# Side-chain swaps in a minibinder against streptococcal single-stranded DNA-binding protein

The target was a Streptococcus single-stranded DNA-binding protein, possibly one domain of it. Its site combined exposed hydrophobic and polar strand residues with a neighbouring helix.

Target sequence: MNNTNLIGRLTKKAELYQTPDKKTYARFTIAINRKKKAGGSGSEADFIPCIIWGKAAENLVNWTDKGTLISLEGELRTRNYEKDGQRHFVMEVWSTFFQVLSKPANDN

Starting 83-residue binder: SPTPAQRVRFLGLLLSFLPEEVREFFRQAWQLLQRIEQGDREAMRELRRLIEHKREKHGSNDPYYGNMFDFLEEAIEEEERRQ

In silico complex, binder last:
């Protein structure tokens, strides 16, 4: 089983992209705050790279902005790439569904 | 794809995050999904009517409702195939 459910805020406005075979996707990062420990200083967050596909990608770009709180359902995937002769790992969430949980406050 | 039980649990988790104006719809959907999971076919019809009503009121592109309409319709279709 590979199923991941995350709740976090977009770190910036997501952008829409298309593959050569015309599949629509968006790449974005969500910030997920860690539980604050008693006696600890400050707050920490995890930054999770994500890719979302299809109609959900279009909706994400059109309905969200920096700071929007969403839930995201997907699966963890890895990919490798080579840069400067070194192999690098990337772990990211692949998704086809998100839900807006909170929009930024509207002063009017 | 998530199982029926995972869908019910997922909606229950979202209730605590949602703004008040949206929460009632998600609570109604969550309760109906629990009944659907137990084989209640009337709950399927009730959920379809709820989706239709909210889509008419808010439109398919509302950020709080739009993806949930598709999610819930898929859940109903999945349950129909299982029977």
């Amino acid at each position: 089983m590979n199923n991941t459910n995350l709740i976090g805020r977009l770190t910036k406005k997501a952008e829409l992209y298309q593959t050569p075979d015309k599949k629509t996707y968006a790449r974005f990062t969500i910030a997920i705050n860690r539980k604050k420990k008693a006696g600890g200083s400050g707050s920490e967050a995890d930054f999770i790279p994500c890719i979302i596909w299809g109609k959900a990608a279009e909706n994400l770009v059109n309905w969200t902005d920096k700071g929007t709180l969403i839930s995201l359902e997907g699966e963890l995937r890895t990919r490798n790439y080579e840069k400067d002769g070194q192999r690098h790992f990337v772990m990211e969430v692949w998704s086809t569904f998100f839900q807006v949980l909170s929009k930024p406050a509207n002063d009017n | 794809s998530p199982t029926p039980a995972q869908r019910v649990r997922f909606l229950g988790l979202l209730l605590s995050f949602l703004p008040e104006e949206v929460r009632e719809f998600f609570r109604q959907a969550w309760q109906l999904l629990q009944r659907i999971e137990q084989g209640d076919r009337e709950a399927m019809r009730e959920l379809r009517r709820l989706i239709e009503h909210k889509r008419e009121k808010h439109g398919s592109n509302d950020p709080y409702y739009g993806n949930m309409f598709d999610f819930l319709e898929e859940a109903i279709e999945e349950e129909e195939r299982r029977q």

All structures were computed models, and all binding outcomes were predicted from them rather than measured. Each variant was made from and compared with the working design, meaning the best so far, and its swaps were discarded unless stated otherwise. Swapped residues always belonged to the binder.

Variant 1. Phe17 was swapped to Val, Asn61 to Asp and Asp70 to Arg. Phe17 had covered target Ile7, Leu69 and Leu101, Asn61 had touched target Trp63, and Asp70 had formed a salt bridge with target Lys55. Predicted affinity fell. Val17 reached only target Leu101 and the salt bridge disappeared, either of which could have contributed.

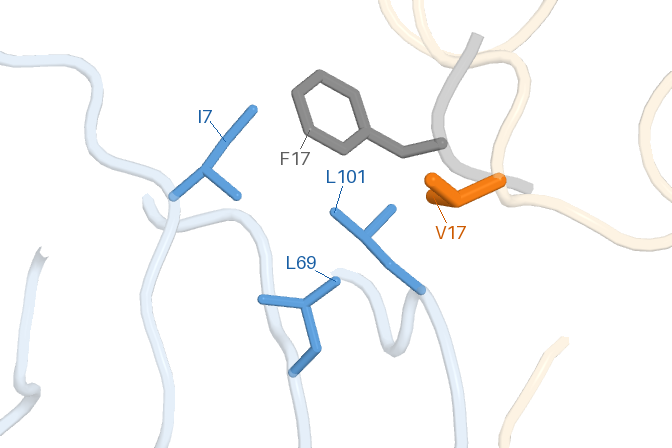
Phe17 to Val near target Ile7, Leu69 and Leu101, with the old side chain gray, the new orange and target residues blue. The close-ups each come from a single predicted structure, whose polar contacts are dashed; a bond that most other predictions lack is treated as absent in the text.

Variant 2. The swaps were Pro2 to Arg, Asn61 to Gly and Pro63 to Asp. Pro2 had met target Glu73, while the other two had rested against target Trp63. The modelled interaction became much weaker. No reliable binding arrangement emerged, perhaps because adding glycine and removing proline loosened the contact loop.

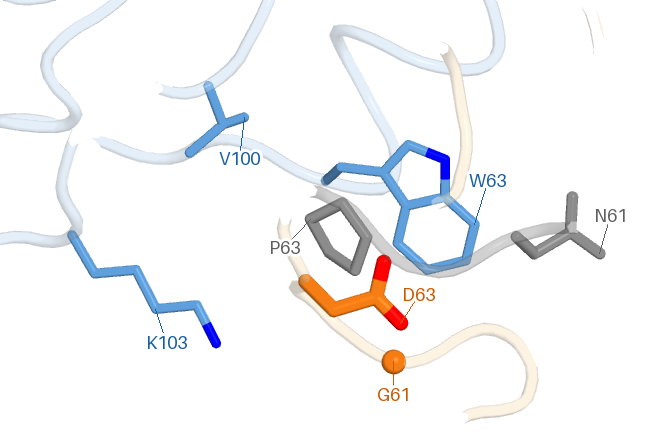
Pro63 to Asp and Asn61 to Gly near target Trp63, Val100 and Lys103.

Variant 3. Gln6 went to Ser, Phe26 to Leu and Pro63 to Ala. Gln6 had lacked steady contacts, Phe26 had touched target Gln99, and Pro63 had spanned target Trp63 and Val100. Predicted affinity dropped. Leu26 missed the target and Ala63 kept only target Val100, suggesting that the smaller side chains covered too little surface.

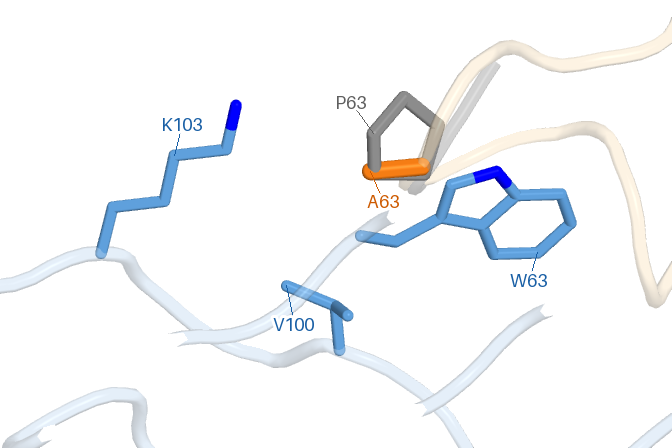
Pro63 to Ala beside target Trp63, Val100 and Lys103.

Variant 4. Leu14 was changed to Ile, Phe17 to Tyr and Ser60 to Asp. The first two had shared target Leu101, and Ser60 had grazed target Trp63. Predicted affinity rose, and all three swaps entered the working design. Ile14 added target Gln99, Tyr17 retained target Ile7 and Leu101, and Asp60 stayed peripheral. The first helix may have fitted the strands better, although no swap was isolated.

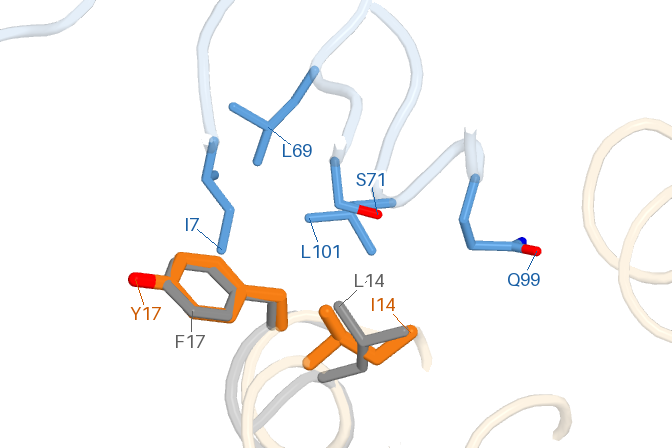
Leu14 to Ile and Phe17 to Tyr near target Ile7, Gln99 and Leu101.

Variant 5. Phe10 went to Leu, Pro63 to Ile and Asn67 to Val. Phe10 had touched target Ser71 and Phe97, Pro63 had leaned on target Trp63, and Asn67 had hydrogen-bonded to the target's Asn59 and Phe98 backbone. A large fall in predicted affinity followed. The binder could not be placed reliably, possibly because valine's side chain cannot form those bonds.

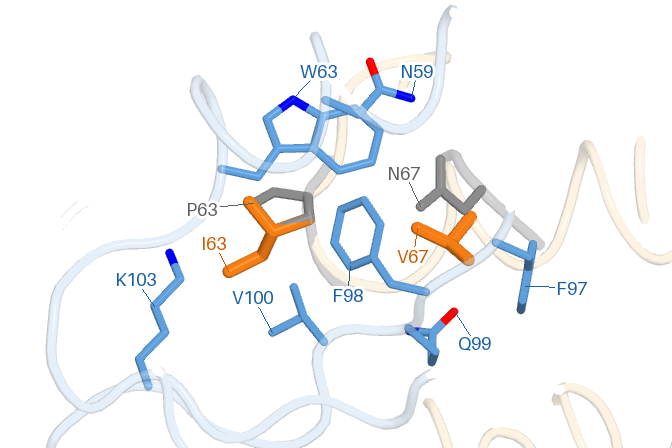
Pro63 to Ile and Asn67 to Val, laid onto the earlier pose, near target Asn59, Trp63 and Phe98.

Variant 6. This variant combined Phe10 to Ser, Tyr17 to Trp and Asn61 to Ser. The two rings had lain on the target's strands, and Asn61 against target Trp63. The modelled interaction weakened. Trp17 and Ser61 preserved their contacts, but Ser10 had none, a loss that new salt bridges elsewhere apparently did not offset.

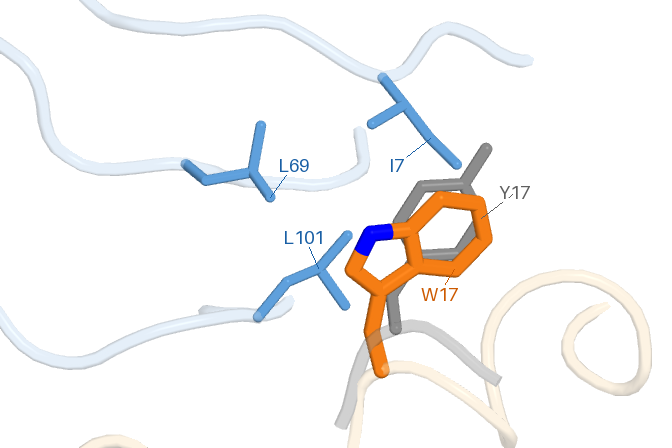
Tyr17 to Trp beside target Ile7, Leu69 and Leu101.

Variant 7. Phe10 was swapped to Asn, Phe26 to Thr and Met68 to Tyr. All had touched target Phe97 or Gln99, Met68 only lightly. Predicted affinity fell sharply. Tyr68 engaged both, but Asn10 merely brushed target Asn5 and Thr26 lost contact. Removing two aromatic rings probably outweighed adding one.

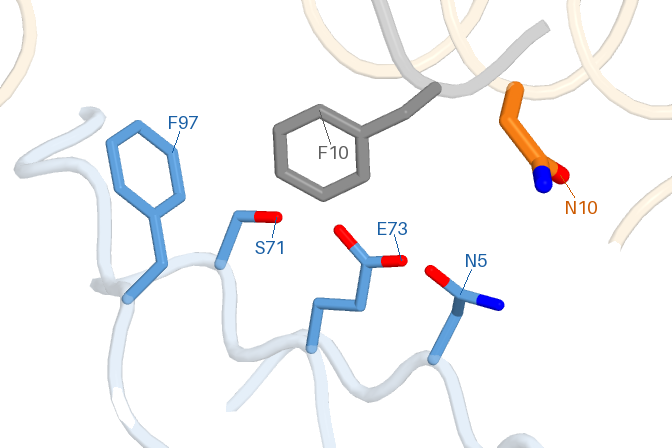
Phe10 to Asn near target Asn5, Ser71, Glu73 and Phe97.

Variant 8. The swaps were Gln6 to Phe, Phe26 to Asn and Asp62 to Phe. Only Phe26, against target Gln99, had made more than glancing contact. The modelled interaction was far weaker. The binder's placement became uncertain, leaving no contacts to explain the result.

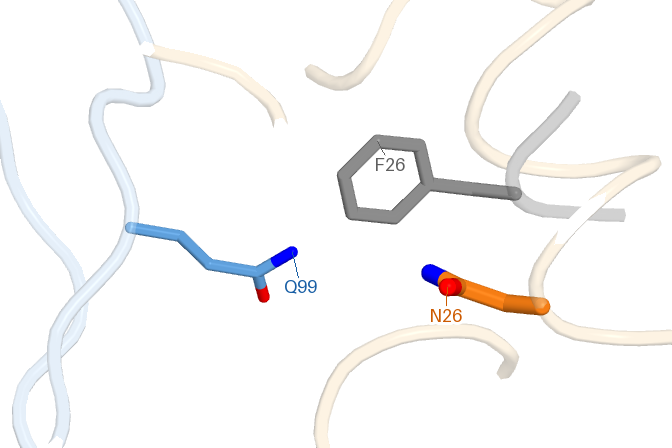
Phe26 to Asn beside target Gln99.

Variant 9. Trp30, which had no steady target contact, went to Tyr, and Met68, which had skimmed target Phe97 and Gln99, went to Leu. Predicted affinity declined. Binder Arg7 gained a salt bridge to target Glu73, but binder Phe10 and Phe26 lost target Phe97 and Gln99, respectively. The binder's helices may have repacked unfavourably.

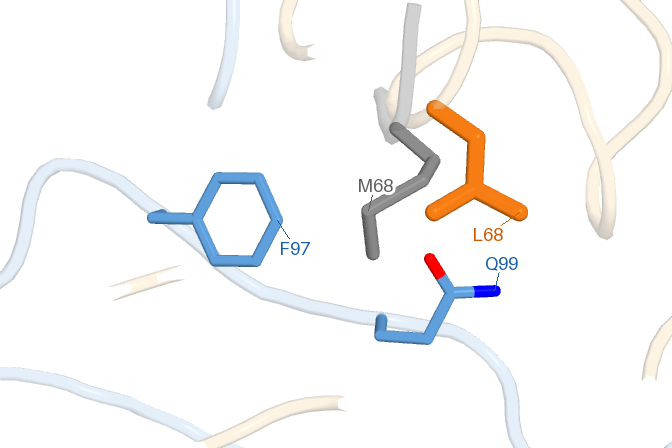
Met68 to Leu near target Phe97 and Gln99.

Variant 10. Tyr17 was changed to Glu, Phe26 to Asn and Phe71 to Tyr. Together they had covered target Ile7, Leu101, Gln99 and Phe97. Predicted affinity dropped steeply. No dependable complex was obtained, and a charge facing the hydrophobic patch was one plausible cause.

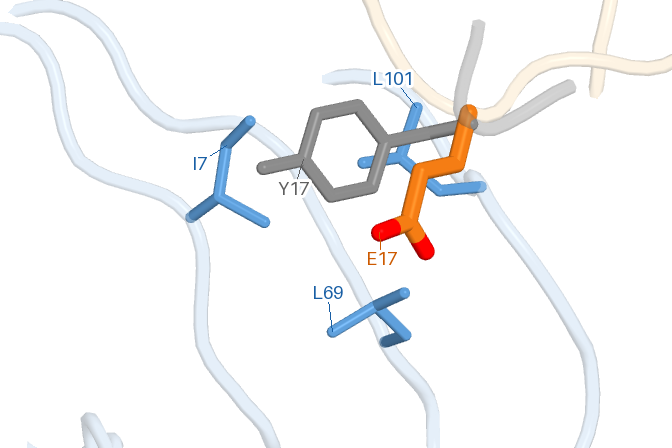
Tyr17 to Glu beside target Ile7, Leu69 and Leu101.

Variant 11. Tyr17, on target Ile7 and Leu101, returned to Phe, while Asn61, on target Trp63, went to Trp. The modelled interaction weakened greatly. Both positions kept their partners and Phe17 added target Leu69, so their contacts did not explain the loss.

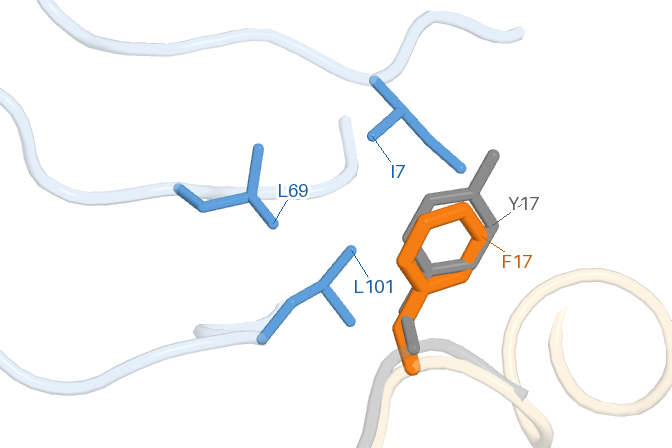
Tyr17 to Phe near target Ile7, Leu69 and Leu101.

Variant 12. Pro19 went to Phe, Tyr64 to His and Met68 to Gln. Tyr64 had stretched across target Val100, Leu101 and Ser102, whereas the others had made only faint contact. Predicted affinity was much lower. Phe19 reached target Ser102 and Gln68 hydrogen-bonded to target Gln99, but His64 packed against target Val100 alone. Binder Phe10 and Phe71 also left target Phe97, so lost packing probably dominated.

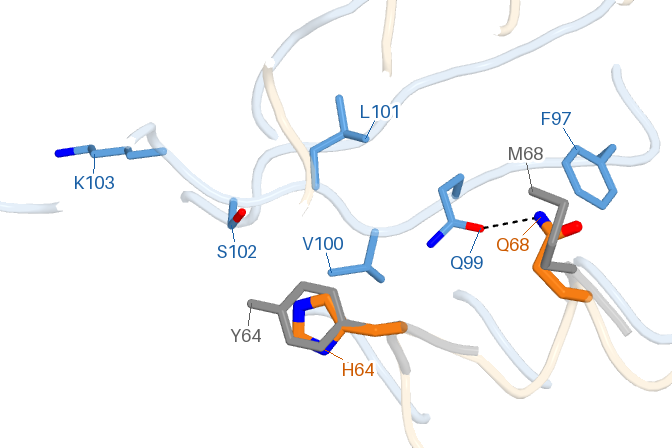
Tyr64 to His and Met68 to Gln near target Phe97, Gln99, Val100 and Leu101.

Variant 13. The swaps were Tyr17 to Phe, Leu18 to Phe and Asn67 to Glu. The first two had contacted target Leu101, and Asn67 had bonded to the backbone of target Phe98. The modelled interaction grew far weaker. No clear binding mode remained, perhaps because glutamate cannot donate a hydrogen bond as an amide does.

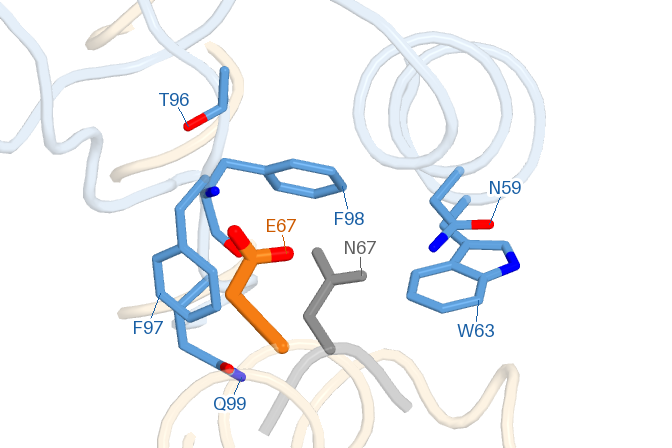
Asn67 to Glu, overlaid on the earlier pose, near target Asn59, Trp63 and Phe98.

Variant 14. Pro2 was swapped to His, Phe10 to Leu and Phe71 to Lys. Pro2 had touched target Glu73, and both rings target Phe97. Predicted affinity fell. His2 lost contact, Leu10 met only target Asn5, and Lys71 stayed on target Phe97. Reduced nonpolar coverage was a possible reason.

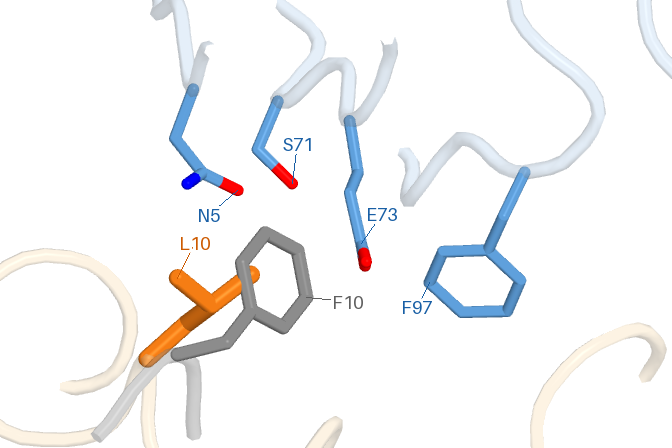
Phe10 to Leu beside target Asn5, Ser71, Glu73 and Phe97.

Variant 15. Phe26 went to Tyr, Asn67 to Gln and Met68 to Asn. Phe26 and Met68 had bordered target Gln99, while Asn67 had linked target Asn59 and Phe98. There was a steep fall in predicted affinity. Asn68 bonded to target Gln99, which Tyr26 scarcely reached. Gln67 kept the backbone bond but lost target Asn59 and Phe97, suggesting that the longer amide fitted poorly.

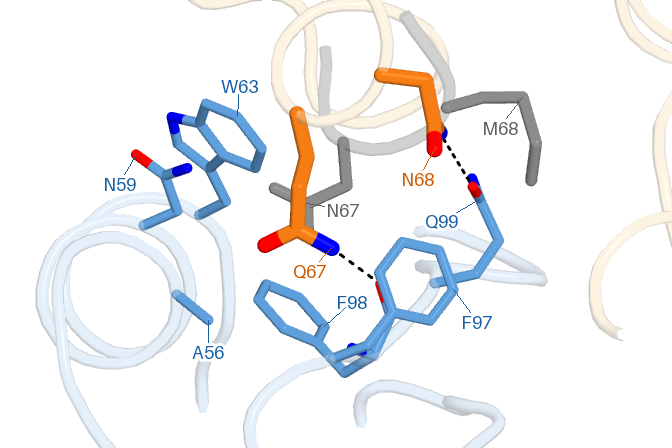
Asn67 to Gln and Met68 to Asn near target Asn59, Phe97, Phe98 and Gln99.

Variant 16. This variant combined Phe26 to Tyr, Tyr64 to Arg and Asn67 to Tyr. The original residues had lined the target strand from Phe97 to Ser102. The modelled interaction became much weaker. The complex was poorly defined, and crowding by the bulky Tyr67 may have contributed.

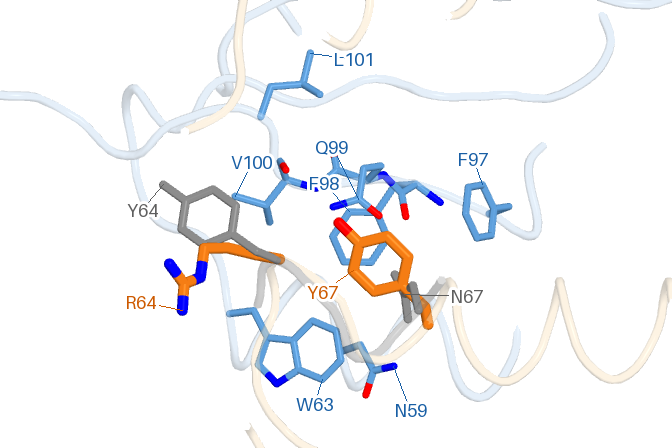
Asn67 to Tyr and Tyr64 to Arg, laid onto the earlier pose, near target Trp63, Phe98 and Val100.

Variant 17. Leu18, against target Leu101, was changed to Ala, and Asn67, against target Trp63 and Phe97, to Leu. Predicted affinity fell greatly. The model gave no trustworthy placement. Leucine resembles asparagine in size but lacks its amide, so missing hydrogen bonds may have compounded the reduced bulk of Ala18.

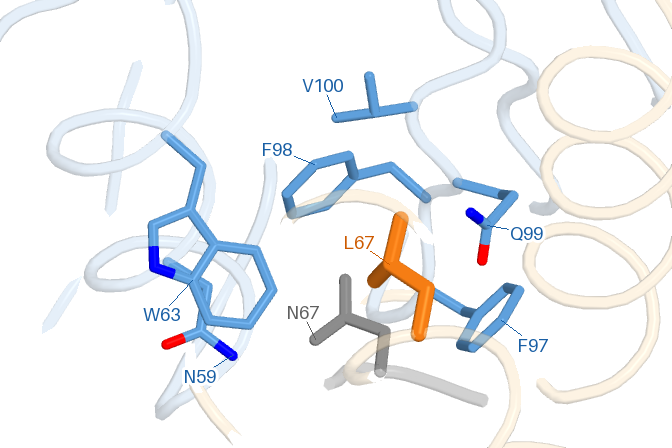
Asn67 to Leu, overlaid on the earlier pose, near target Asn59, Trp63 and Phe98.

Variant 18. Leu15 went to Ala, Met68 to Leu and Phe71 to Val. Leu15 had lacked steady contacts, Met68 had brushed target Phe97 and Gln99, and Phe71 had rested on target Phe97. The modelled interaction got stronger, and this became the working design. Leu68 settled against target Gln99, Val71 retained target Phe97, and binder Arg7 gained target Phe97 and a salt bridge to target Glu73, although binder Phe10 and Ile14 lost contacts. Leu68 and that bridge had also appeared in variant 9, so the benefit probably depended on the accompanying swaps.

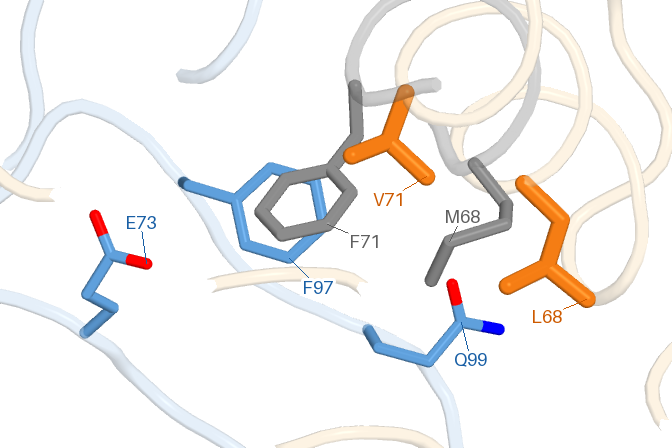
Phe71 to Val and Met68 to Leu near target Glu73, Phe97 and Gln99.

Variant 19. Gly12 in the first helix was swapped to Ala, and Arg27 in the second to Glu. Neither had touched the target steadily. Predicted affinity rose, and both swaps were kept. The new residues made no steady contacts to explain this, although alanine may have stabilised its helix.

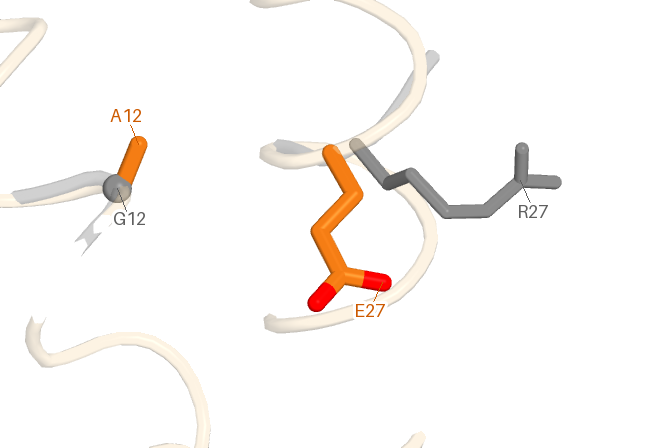
Gly12 to Ala and Arg27 to Glu, with no target residue close enough to draw.

Variant 19 was the best overall, with predicted affinity far above the start. It carried Ala12, Ile14, Ala15, Tyr17, Glu27, Asp60, Leu68 and Val71.

Final sequence: SPTPAQRVRFLALIASYLPEEVREFFEQAWQLLQRIEQGDREAMRELRRLIEHKREKHGDNDPYYGNLFDVLEEAIEEEERRQ

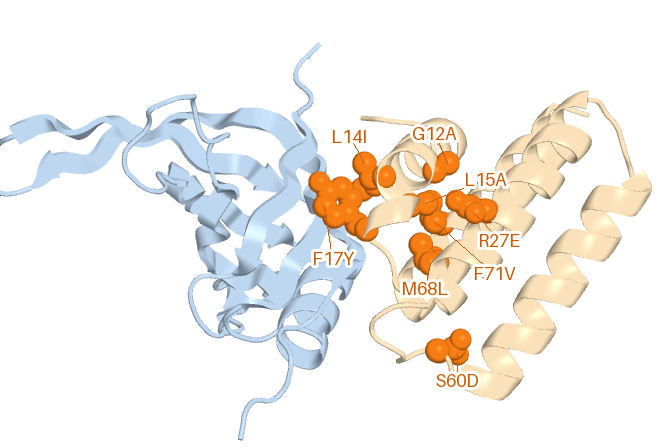
The final complex, with the target pale blue, the binder pale orange and side chains differing from the start as orange spheres.

Overall, the predictions favoured hydrophobic cover of target Ile7, Leu69 and Leu101, supplied by binder Ile14, Tyr17 and Leu18. Binder Leu11 and Leu68 added aliphatic packing around target Phe97 and Gln99, and binder Arg7 paired with target Glu73. They also favoured binder Pro63 against target Trp63, the large ring of binder Tyr64 along target Val100 to Ser102, and the short amide of binder Asn67 bonded to the target backbone.

Because swaps always came in groups, these preferences remained inferences. The predictions argued most consistently against replacing binder Asn67, and also against replacing binder Phe10, Phe26, Pro63 or Tyr64, or putting a small or charged residue at position 17. Added salt bridges did not by themselves ensure higher predicted affinity.